Side-chain swaps in a nanobody designed against YjbR

The target was the YjbR protein from Intrasporangiaceae, possibly a single domain of it: MAALDDLLPLGTGLERSYPVYVRGRLKFRVKQIVYVAFSLDEAVMGFAFPKEERTALVASEPHKFHMPSSSDLRFNWVHADLAALEPTEARELVVDAWRMVVPKKVSRAYDLAHPNGPG

The starting nanobody, numbered straight along its chain, was: QVQLQESGGGLVQPGGSLRLSCAASGSVSSITVMGWYRQAPGKQRELVAAILGNGRLVYADSVKGRFTISRDNAKNTVYLQMNSLKPEDTAVYYCTAGTETSEGPYWGQGTQVTVSS

Predicted complex (target, then binder):
Amino acid sequence: MAALDDLLPLGTGLERSYPVYVRGRLKFRVKQIVYVAFSLDEAVMGFAFPKEERTALVASEPHKFHMPSSSDLRFNWVHADLAALEPTEARELVVDAWRMVVPKKVSRAYDLAHPNGPG
Amino acid sequence: QVQLQESGGGLVQPGGSLRLSCAASGSVSSITVMGWYRQAPGKQRELVAAILGNGRLVYADSVKGRFTISRDNAKNTVYLQMNSLKPEDTAVYYCTAGTETSEGPYWGQGTQVTVSS
């Protein structure tokens, strides 16, 4: 089962990424773009994900993934219950979300340095 | 809006210790995370340690048990106590601070740490 502490080093360490609290909720950002956000109780992770693929993702694993709130439906965004994820799975979701918000040169450099992923 | 002043770097033998300091000034009440990154020549910058505004601590695996990050809120200063130093710890160490509204973390100018016989 994944928890915030399994992800915080990754969100702090990825190139151009930094953690920040906004109104008590922890977020991972590149510049001002939020690509991961946690609920106040840290049980739910919102993350960048292509909105064209998100309905299929939720339908395929409804115990893990959920549609975002109505105000977020227009964004490339989806929710996951952290307790339903393995830590390695959760880390891969964070890296994929980060890839969406950095230049390809940056994400390519990460891939070369981590051929087996974030771990 | 935030300025960071690092100190405490230097040359040390393997197994030695150093303590880095980073004092923040300017819009310090907006800081929600402070931390340390390092960069060795020819390598990418990497996380060393961070402390969040709620006191939560982050360490890279390579430094756990050897390095300790701490914060003095009255002085708006973070410290990195580095014990059991190894040659692979040689790098420029950068202090960082993040705020709610910035477009990225603020960075200090860096302080050199060299671990060599």
């Amino acid at each position: 089962m994944a928890a915030l502490d399994d992800l915080l080093p990754l969100g702090t360490g990825l190139e151009r990424s930094y953690p920040v609290y906004v109104r008590g909720r922890l977020k991972f950002r590149v510049k001002q773009i939020v690509y991961v956000a946690f609920s106040l109780d840290e049980a739910v992770m919102g993350f960048a994900f292509p909105k064209e693929e998100r309905t299929a993702l939720v339908a395929s694993e409804p115990h893990k993934f959920h549609m975002p709130s109505s105000s977020d439906l227009r964004f490339n965004w989806v929710h996951a219950d952290l307790a339903a994820l393995e830590p390695t799975e959760a880390r891969e979701l964070v890296v994929d979300a980060w890839r969406m918000v950095v230049p390809k040169k940056v994400s390519r450099a990460y891939d070369l340095a981590h051929p087996n992923g974030p771990g | 809006q935030v300025q960071l002043q690092e100190s405490g770097g230097g040359l040390v033998q393997p197994g030695g210790s150093l303590r880095l300091s980073c004092a923040a000034s300017g819009s310090v009440s907006s800081i929600t995370v402070m931390g340390w990154y390092r960069q060795a020549p020819g390598k990418q910058r990497e996380l060393v340690a961070a402390i969040l505004g709620n006191g939560r601590l982050v360490y890279a695996d390579s430094v756990k048990g050897r390095f300790t990050i701490s914060r003095d809120n009255a002085k708006n200063t973070v410290y990195l106590q580095m014990n059991s130093l190894k040659p692979e710890d040689t790098a420029v160490y950068y202090c960082t601070a993040g705020t709610e509204t910035s477009e990225g973390p603020y960075w200090g100018q860096g302080t050199q740490v060299t671990v060599s016989s």

All structures and outcomes here were computed, not measured, so effects on binding are at best informed guesses.

The first variant carried V33I, in the binder's CDR1, and ranked worse than the starting design, which remained the template. Valine had rested against Pro19 on a strand of the target, and isoleucine did the same without finding another partner. Elsewhere the binder's Tyr37 leaned onto the target's Thr12, but its Leu47 left Gly13 and its Gly104 lost a backbone hydrogen bond to Tyr18. In this setting the extra carbon seems to have nudged the binder for little return.

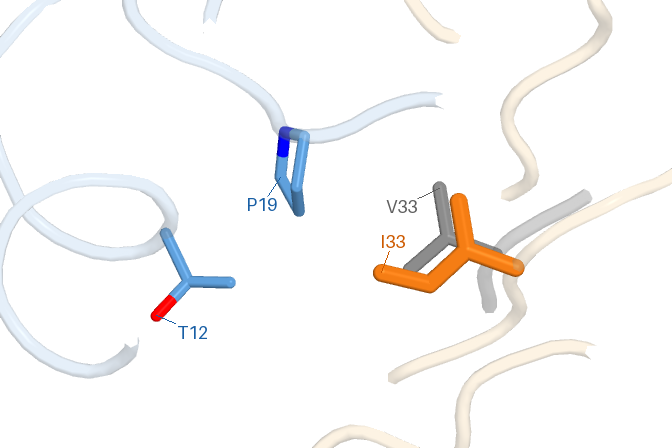
V33I beside the target's Thr12 and Pro19, with the old side chain in gray, the new one in orange and target residues in blue. The close-ups each come from a single predicted structure, whose polar contacts are dashed; a bond that most other predictions lack is treated as absent in the text.

P105D, in CDR3, was predicted to weaken binding. The proline ring had lain against the target's Tyr18, whereas the aspartate formed salt bridges with the target's Arg23 and Arg25, with the binder docked in a different pose. The new charge pairs apparently did not make up for leaving the old arrangement, in which proline offered a nonpolar face to an aromatic ring and probably stiffened the loop.

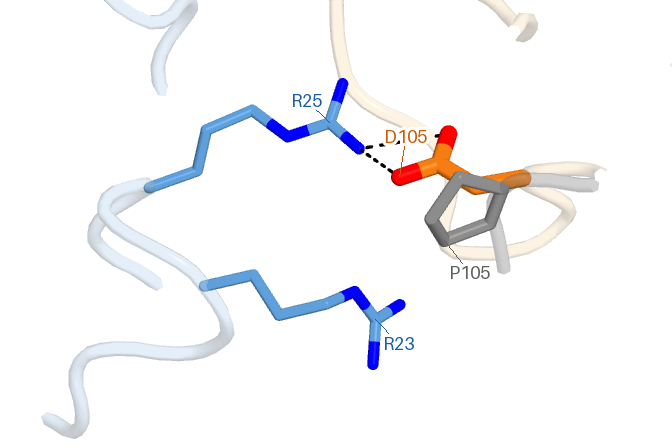
P105D with the target's Arg23 and Arg25, the old binder superimposed on the new pose.

With T101S, also in CDR3, the ranking was essentially unchanged, and the swap was not kept. Threonine had only grazed the target's Arg29, and serine reached it with a backbone hydrogen bond. Such a bond needs no particular side chain, and the lost methyl group had presumably been doing little.

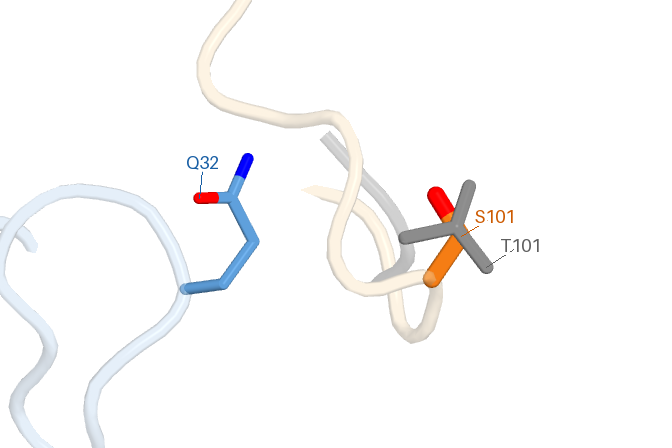
T101S and the target's Gln32.

A variant combining R56K in CDR2 with E100Q and S102H in CDR3 ranked worse. The binder's Arg56 had lain along Leu4 and Leu8 of a target helix while forming salt bridges with both Asp5 and Glu42, and lysine kept only Leu8 and Asp5. The binder's Glu100 had touched Val22 and hydrogen-bonded to the backbone of Arg23 and, through its own backbone, to Arg29. Glutamine replaced all this with a backbone bond to Gln32. His102 merely brushed the target's Lys31, giving up serine's backbone bond to Arg29, and the bond from Gly104 to Tyr18 went too. With losses at all three positions, no one swap could be blamed.

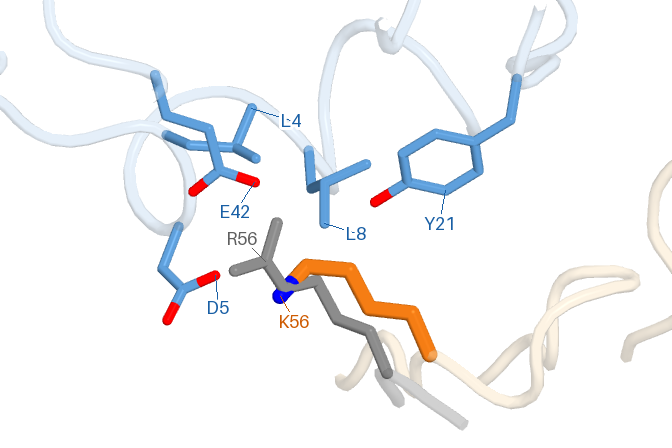
R56K among the target's Leu4, Asp5, Leu8, Tyr21 and Glu42.

S102A on its own made no appreciable difference to the ranking, and the template stood. Serine's backbone hydrogen bond to the target's Arg29 gave way to a contact between alanine and the target's Gln32. The trade looked even, and suggested that the serine hydroxyl was dispensable.

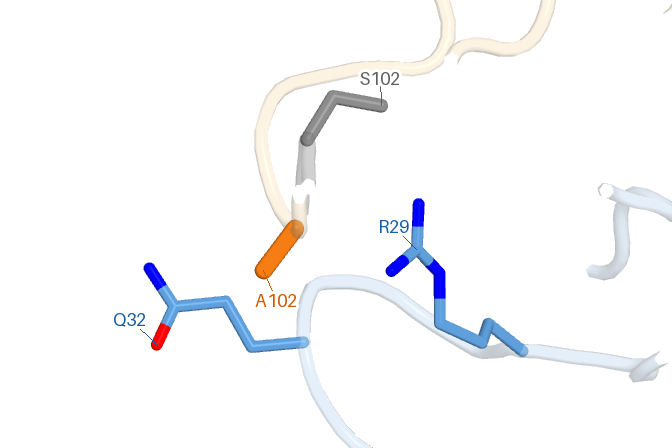
S102A with the target's Arg29 and Gln32, the old binder overlaid on the new pose.

Back in CDR2, R56N ranked far worse. The binder could no longer be placed reliably on the target, so there were no new contacts to read. Asparagine is short and neutral, and would be expected neither to cover the target's Leu4 and Leu8 nor to replace the charge pairing with Asp5 and Glu42.

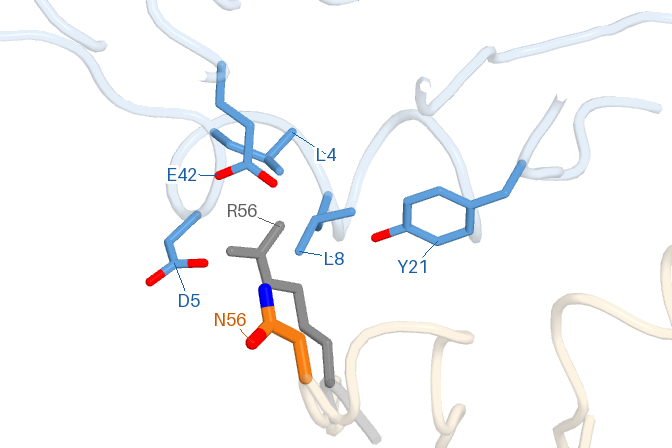
R56N with the target's Leu4, Asp5, Leu8, Tyr21 and Glu42.

R56A was predicted to weaken binding severely, and it too left the docking uncertain. Alanine removed both the aliphatic stem that had lain on the two target leucines and the guanidinium group that had bridged the two acids. That one truncation could unsettle the whole complex pointed to Arg56 as an anchor.

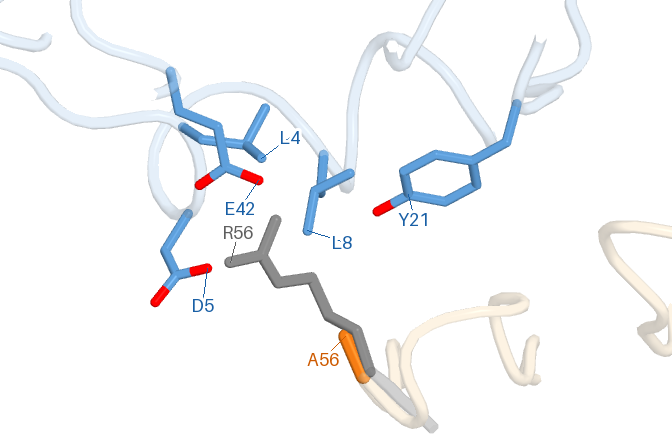
R56A and the surrounding target residues Leu4, Asp5, Leu8, Tyr21 and Glu42.

Tyrosine at the same position, R56Y, ranked worse, though by less than asparagine or alanine. Its ring still covered the target's Leu4 and Leu8, and it both touched and hydrogen-bonded to Glu42, but the two salt bridges were gone. Bulk thus seemed enough to hold a pose, while the better ranking probably needed a positive charge able to reach both acids. Arginine stayed.

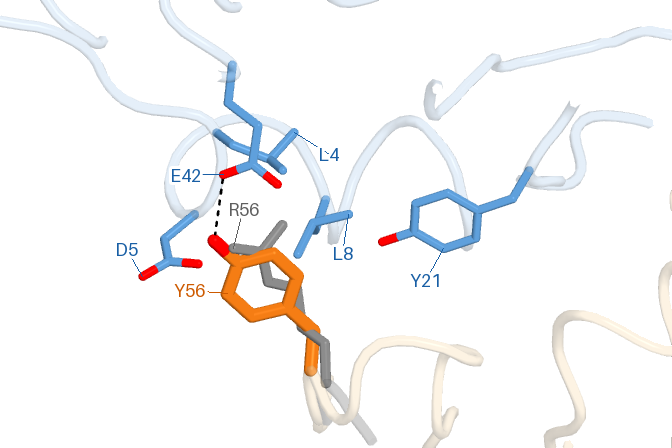
R56Y alongside Leu4, Asp5, Leu8, Tyr21 and Glu42 of the target.

V33T, S102G and G104T, made together, were predicted to weaken binding. Threonine, about valine's size but more polar, kept only a glancing contact with the target's Pro19. Gly102 made a backbone hydrogen bond to Tyr18 in place of serine's to Arg29, while Thr104 lost glycine's bond to Tyr18 and sat loosely by that residue and Lys31. The binder's Thr99 also let go of Arg29. Poorer nonpolar contact in CDR1 or a rearranged CDR3 could each have been responsible, and this variant could not separate them.

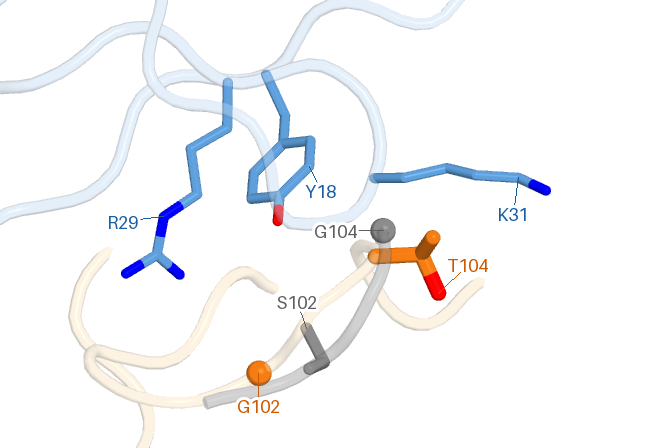
S102G and G104T near the target's Tyr18, Arg29 and Lys31.

G98T, at the base of CDR3, ranked better and became the template. Glycine had made no lasting contact there. Threonine settled against the target's Tyr18 and hydrogen-bonded to the backbone of Pro19, while the binder's Asn54 stopped leaning on Tyr21. A small branched side chain with both a methyl and a hydroxyl seems well suited to this stretch of strand, where an aromatic ring lies next to an available backbone group.

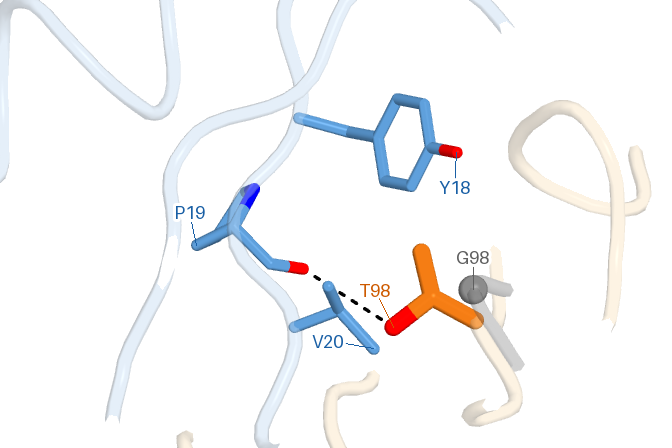
G98T against the target's Tyr18, Pro19 and Val20.

On that template, the combination of N54S, V58G and E100Q ranked far worse and was dropped. No dependable docked arrangement emerged. In CDR2, Asn54 had hydrogen-bonded to the target's Tyr21 and Val58 had covered Leu8 and Pro9, while in CDR3 Glu100 had engaged Val22, Arg23 and Arg29. Stripping the valine from the helix was a plausible cause, but so was disturbing the glutamate, and neither swap was tried alone.

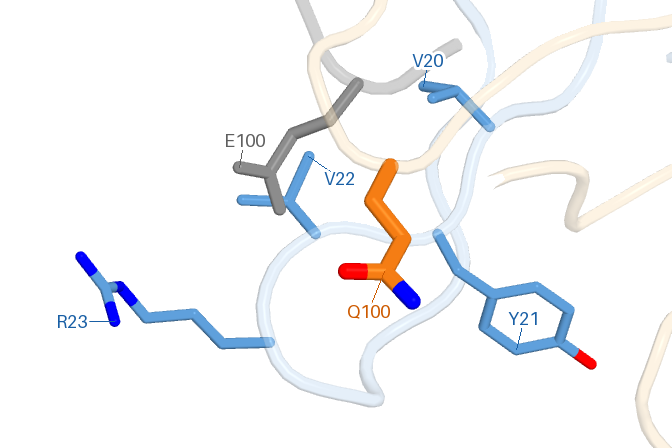
E100Q with the target's Val20, Tyr21, Val22 and Arg23.

A variant with T32S and V33I in CDR1 and N54G in CDR2 was predicted to strengthen binding, and all three swaps were carried forward. Ser32 still touched the target's Tyr21, though without threonine's hydrogen bond to its backbone. Ile33 now spread over Pro19, Val20 and Tyr21, where valine had reached only Pro19. Gly54 gave up asparagine's hydrogen bond to Tyr21, but the neighbouring Gly53 made one through its backbone, and the binder's Leu47 slipped off Gly13.

V33I had ranked worse alone, so its surroundings seemed to matter. Smaller residues at 32 and 54 may have let the target strand come closer to the isoleucine, although Thr98 was also present by now and the credit could not be divided.

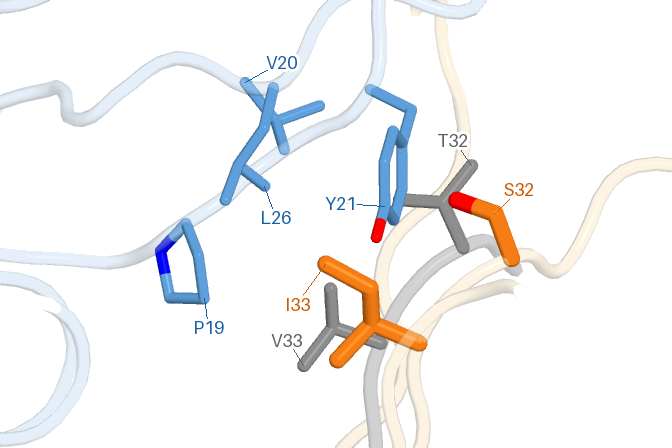
V33I and T32S facing the target's Pro19, Val20, Tyr21 and Leu26.

G104N ranked worse than this new template. As with threonine earlier, the backbone hydrogen bond to the target's Tyr18 disappeared and the new side chain only skimmed Tyr18 and Lys31. The binder's Glu100 picked up a contact with Tyr21, which was evidently not enough. The loop may need a conformation or a closeness of approach here that comes most easily to glycine.

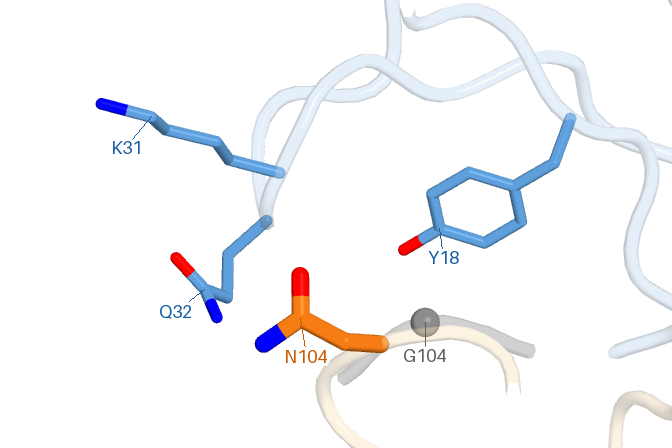
G104N near the target's Tyr18, Lys31 and Gln32.

S102G, this time by itself, ranked better and was taken into the template. Glycine kept the backbone hydrogen bond to the target's Arg29 and added one directly between its backbone and that of Tyr21. Around it, the binder's Thr98 gained Val20, Val58 gained Thr12, and Gly104 bonded through its backbone to Gln32. In exchange, Ser32 came off Tyr21, Glu100 loosened from Val22 and Glu103 left Gln32.

Removing the side chain probably let CDR3 lie against the target strand in a way that alanine had not allowed on the starting design. The earlier variant containing S102G had also altered Val33 and Gly104 and lacked the swaps adopted since, which could explain its different fate.

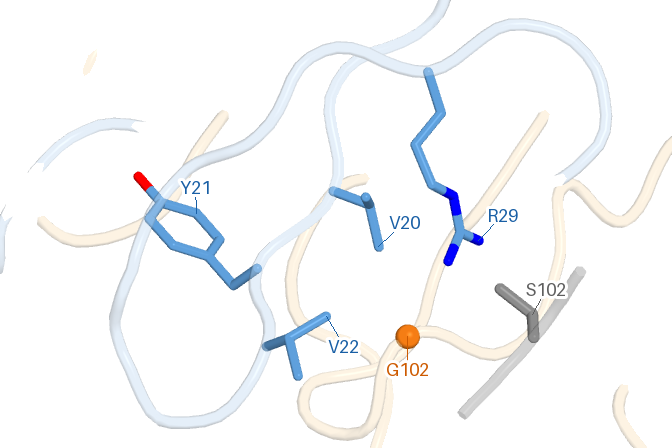
S102G with the target's Val20, Tyr21, Val22 and Arg29, the old binder superimposed on the new pose.

G53K, V58I and E100Y together were predicted to weaken binding greatly. Lys53 lay against the target's Tyr21 but lost glycine's backbone hydrogen bond to it. Ile58 touched Leu8 and Thr12 just as valine had, and Tyr100 was as loosely engaged with Tyr21, Val22 and Arg23 as the glutamate had become. The binder's Arg56 also drew away from Leu4. Crowding in CDR2 may have contributed, but these modest changes did not fully explain so large a drop.

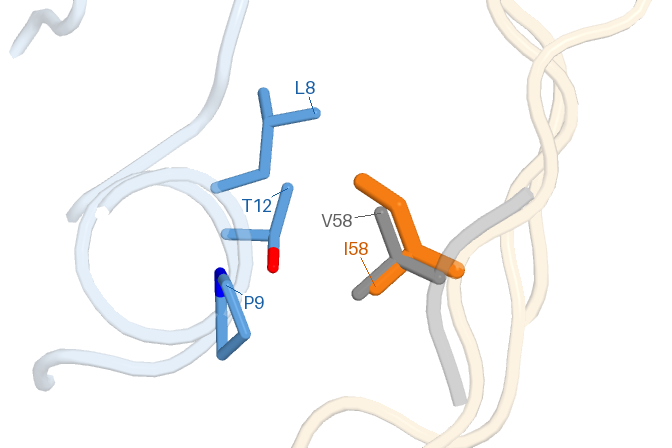
V58I against the target's Leu8, Pro9 and Thr12.

Another triple variant, G53N, V58P and T99L, ranked far worse. The binder shifted on the target, and Asn53 kept only a faint contact with Tyr21 in place of the backbone bond. Pro58 covered Leu8, Pro9 and Thr12, and Leu99 was as peripheral as threonine had been. A few contacts appeared elsewhere, but the binder's Ile33 lost Val20 and Tyr21, and its framework Gln44 lost a hydrogen bond to Glu15. Both variants that replaced Gly53 had fared badly, which hinted at little room there, though neither isolated it.

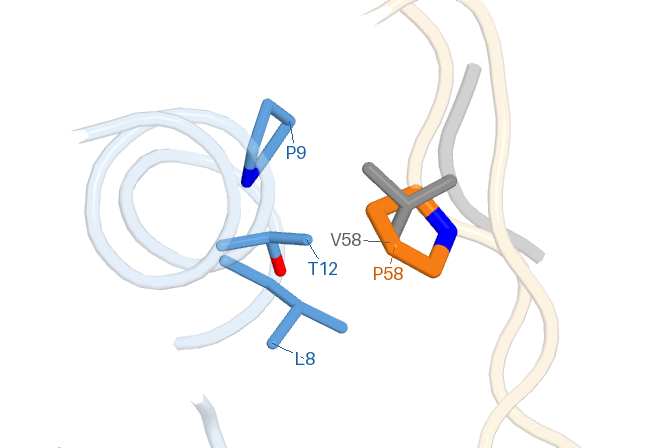
V58P beside the target's Leu8, Pro9 and Thr12.

T98Y was predicted to weaken binding sharply, and threonine was retained. Tyrosine still met the target's Tyr18 but lost the contact with Val20 and the hydrogen bond to the Pro19 backbone. The pose slid much as in the previous variant, again pulling Ile33 off Val20 and Tyr21 and breaking the bond from Gln44 to Glu15. A space that threonine had filled well was probably too small for an aromatic ring.

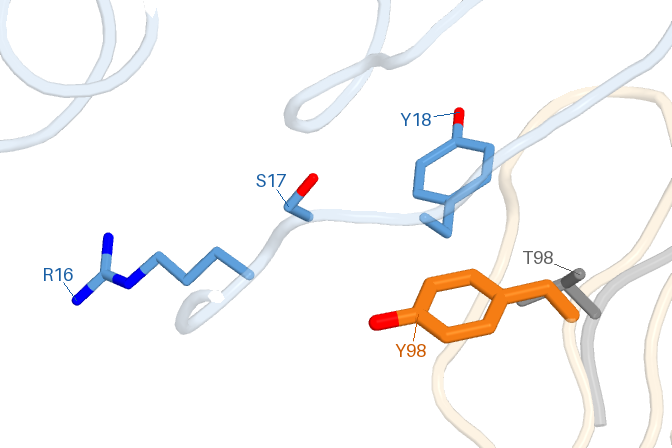
T98Y with the target's Arg16, Ser17 and Tyr18, the old binder overlaid on the new pose.

The best design overall carried T32S, V33I, N54G, G98T and S102G. It ranked far better than the start, and its interface was predicted with confidence. Its sequence was: QVQLQESGGGLVQPGGSLRLSCAASGSVSSISIMGWYRQAPGKQRELVAAILGGGRLVYADSVKGRFTISRDNAKNTVYLQMNSLKPEDTAVYYCTATTETGEGPYWGQGTQVTVSS

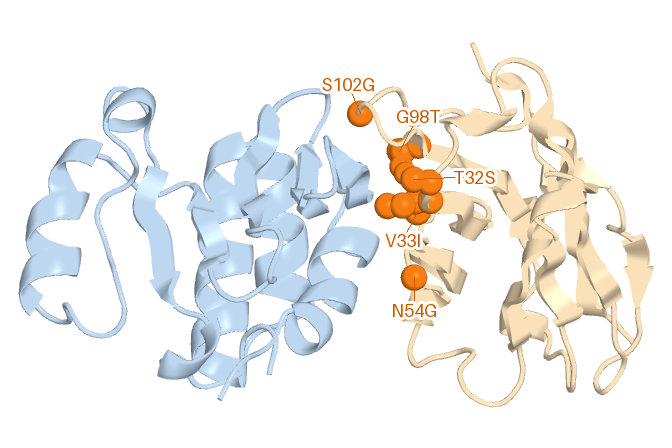
The whole final complex, with the target in pale blue, the binder in pale orange and the side chains that differ from the start as orange spheres.

The predictions favored a binder that gripped two parts of this target. On the helical side, they wanted arginine at binder position 56, covering Leu4 and Leu8 and pairing with Asp5 and Glu42. Nonpolar Leu52 and Val58 sat beside it on Leu8, with framework Tyr37 and Leu47 at Thr12 and Gln44 at Glu15, although none of these five was tested alone.

Along the target strand from Tyr18 to Tyr21, they favored compact side chains and close backbone contact: threonine at binder position 98, proline at 105, and isoleucine at 33 when accompanied by Ser32, Gly54 and Thr98. Glycine was preferred at 102 and 104, and probably at 53, where the binder's backbone made the hydrogen bonds. They went against short or uncharged residues at 56, a bulky ring at 98, side chains at 104, and an acid at 105 that won salt bridges at the price of the pose.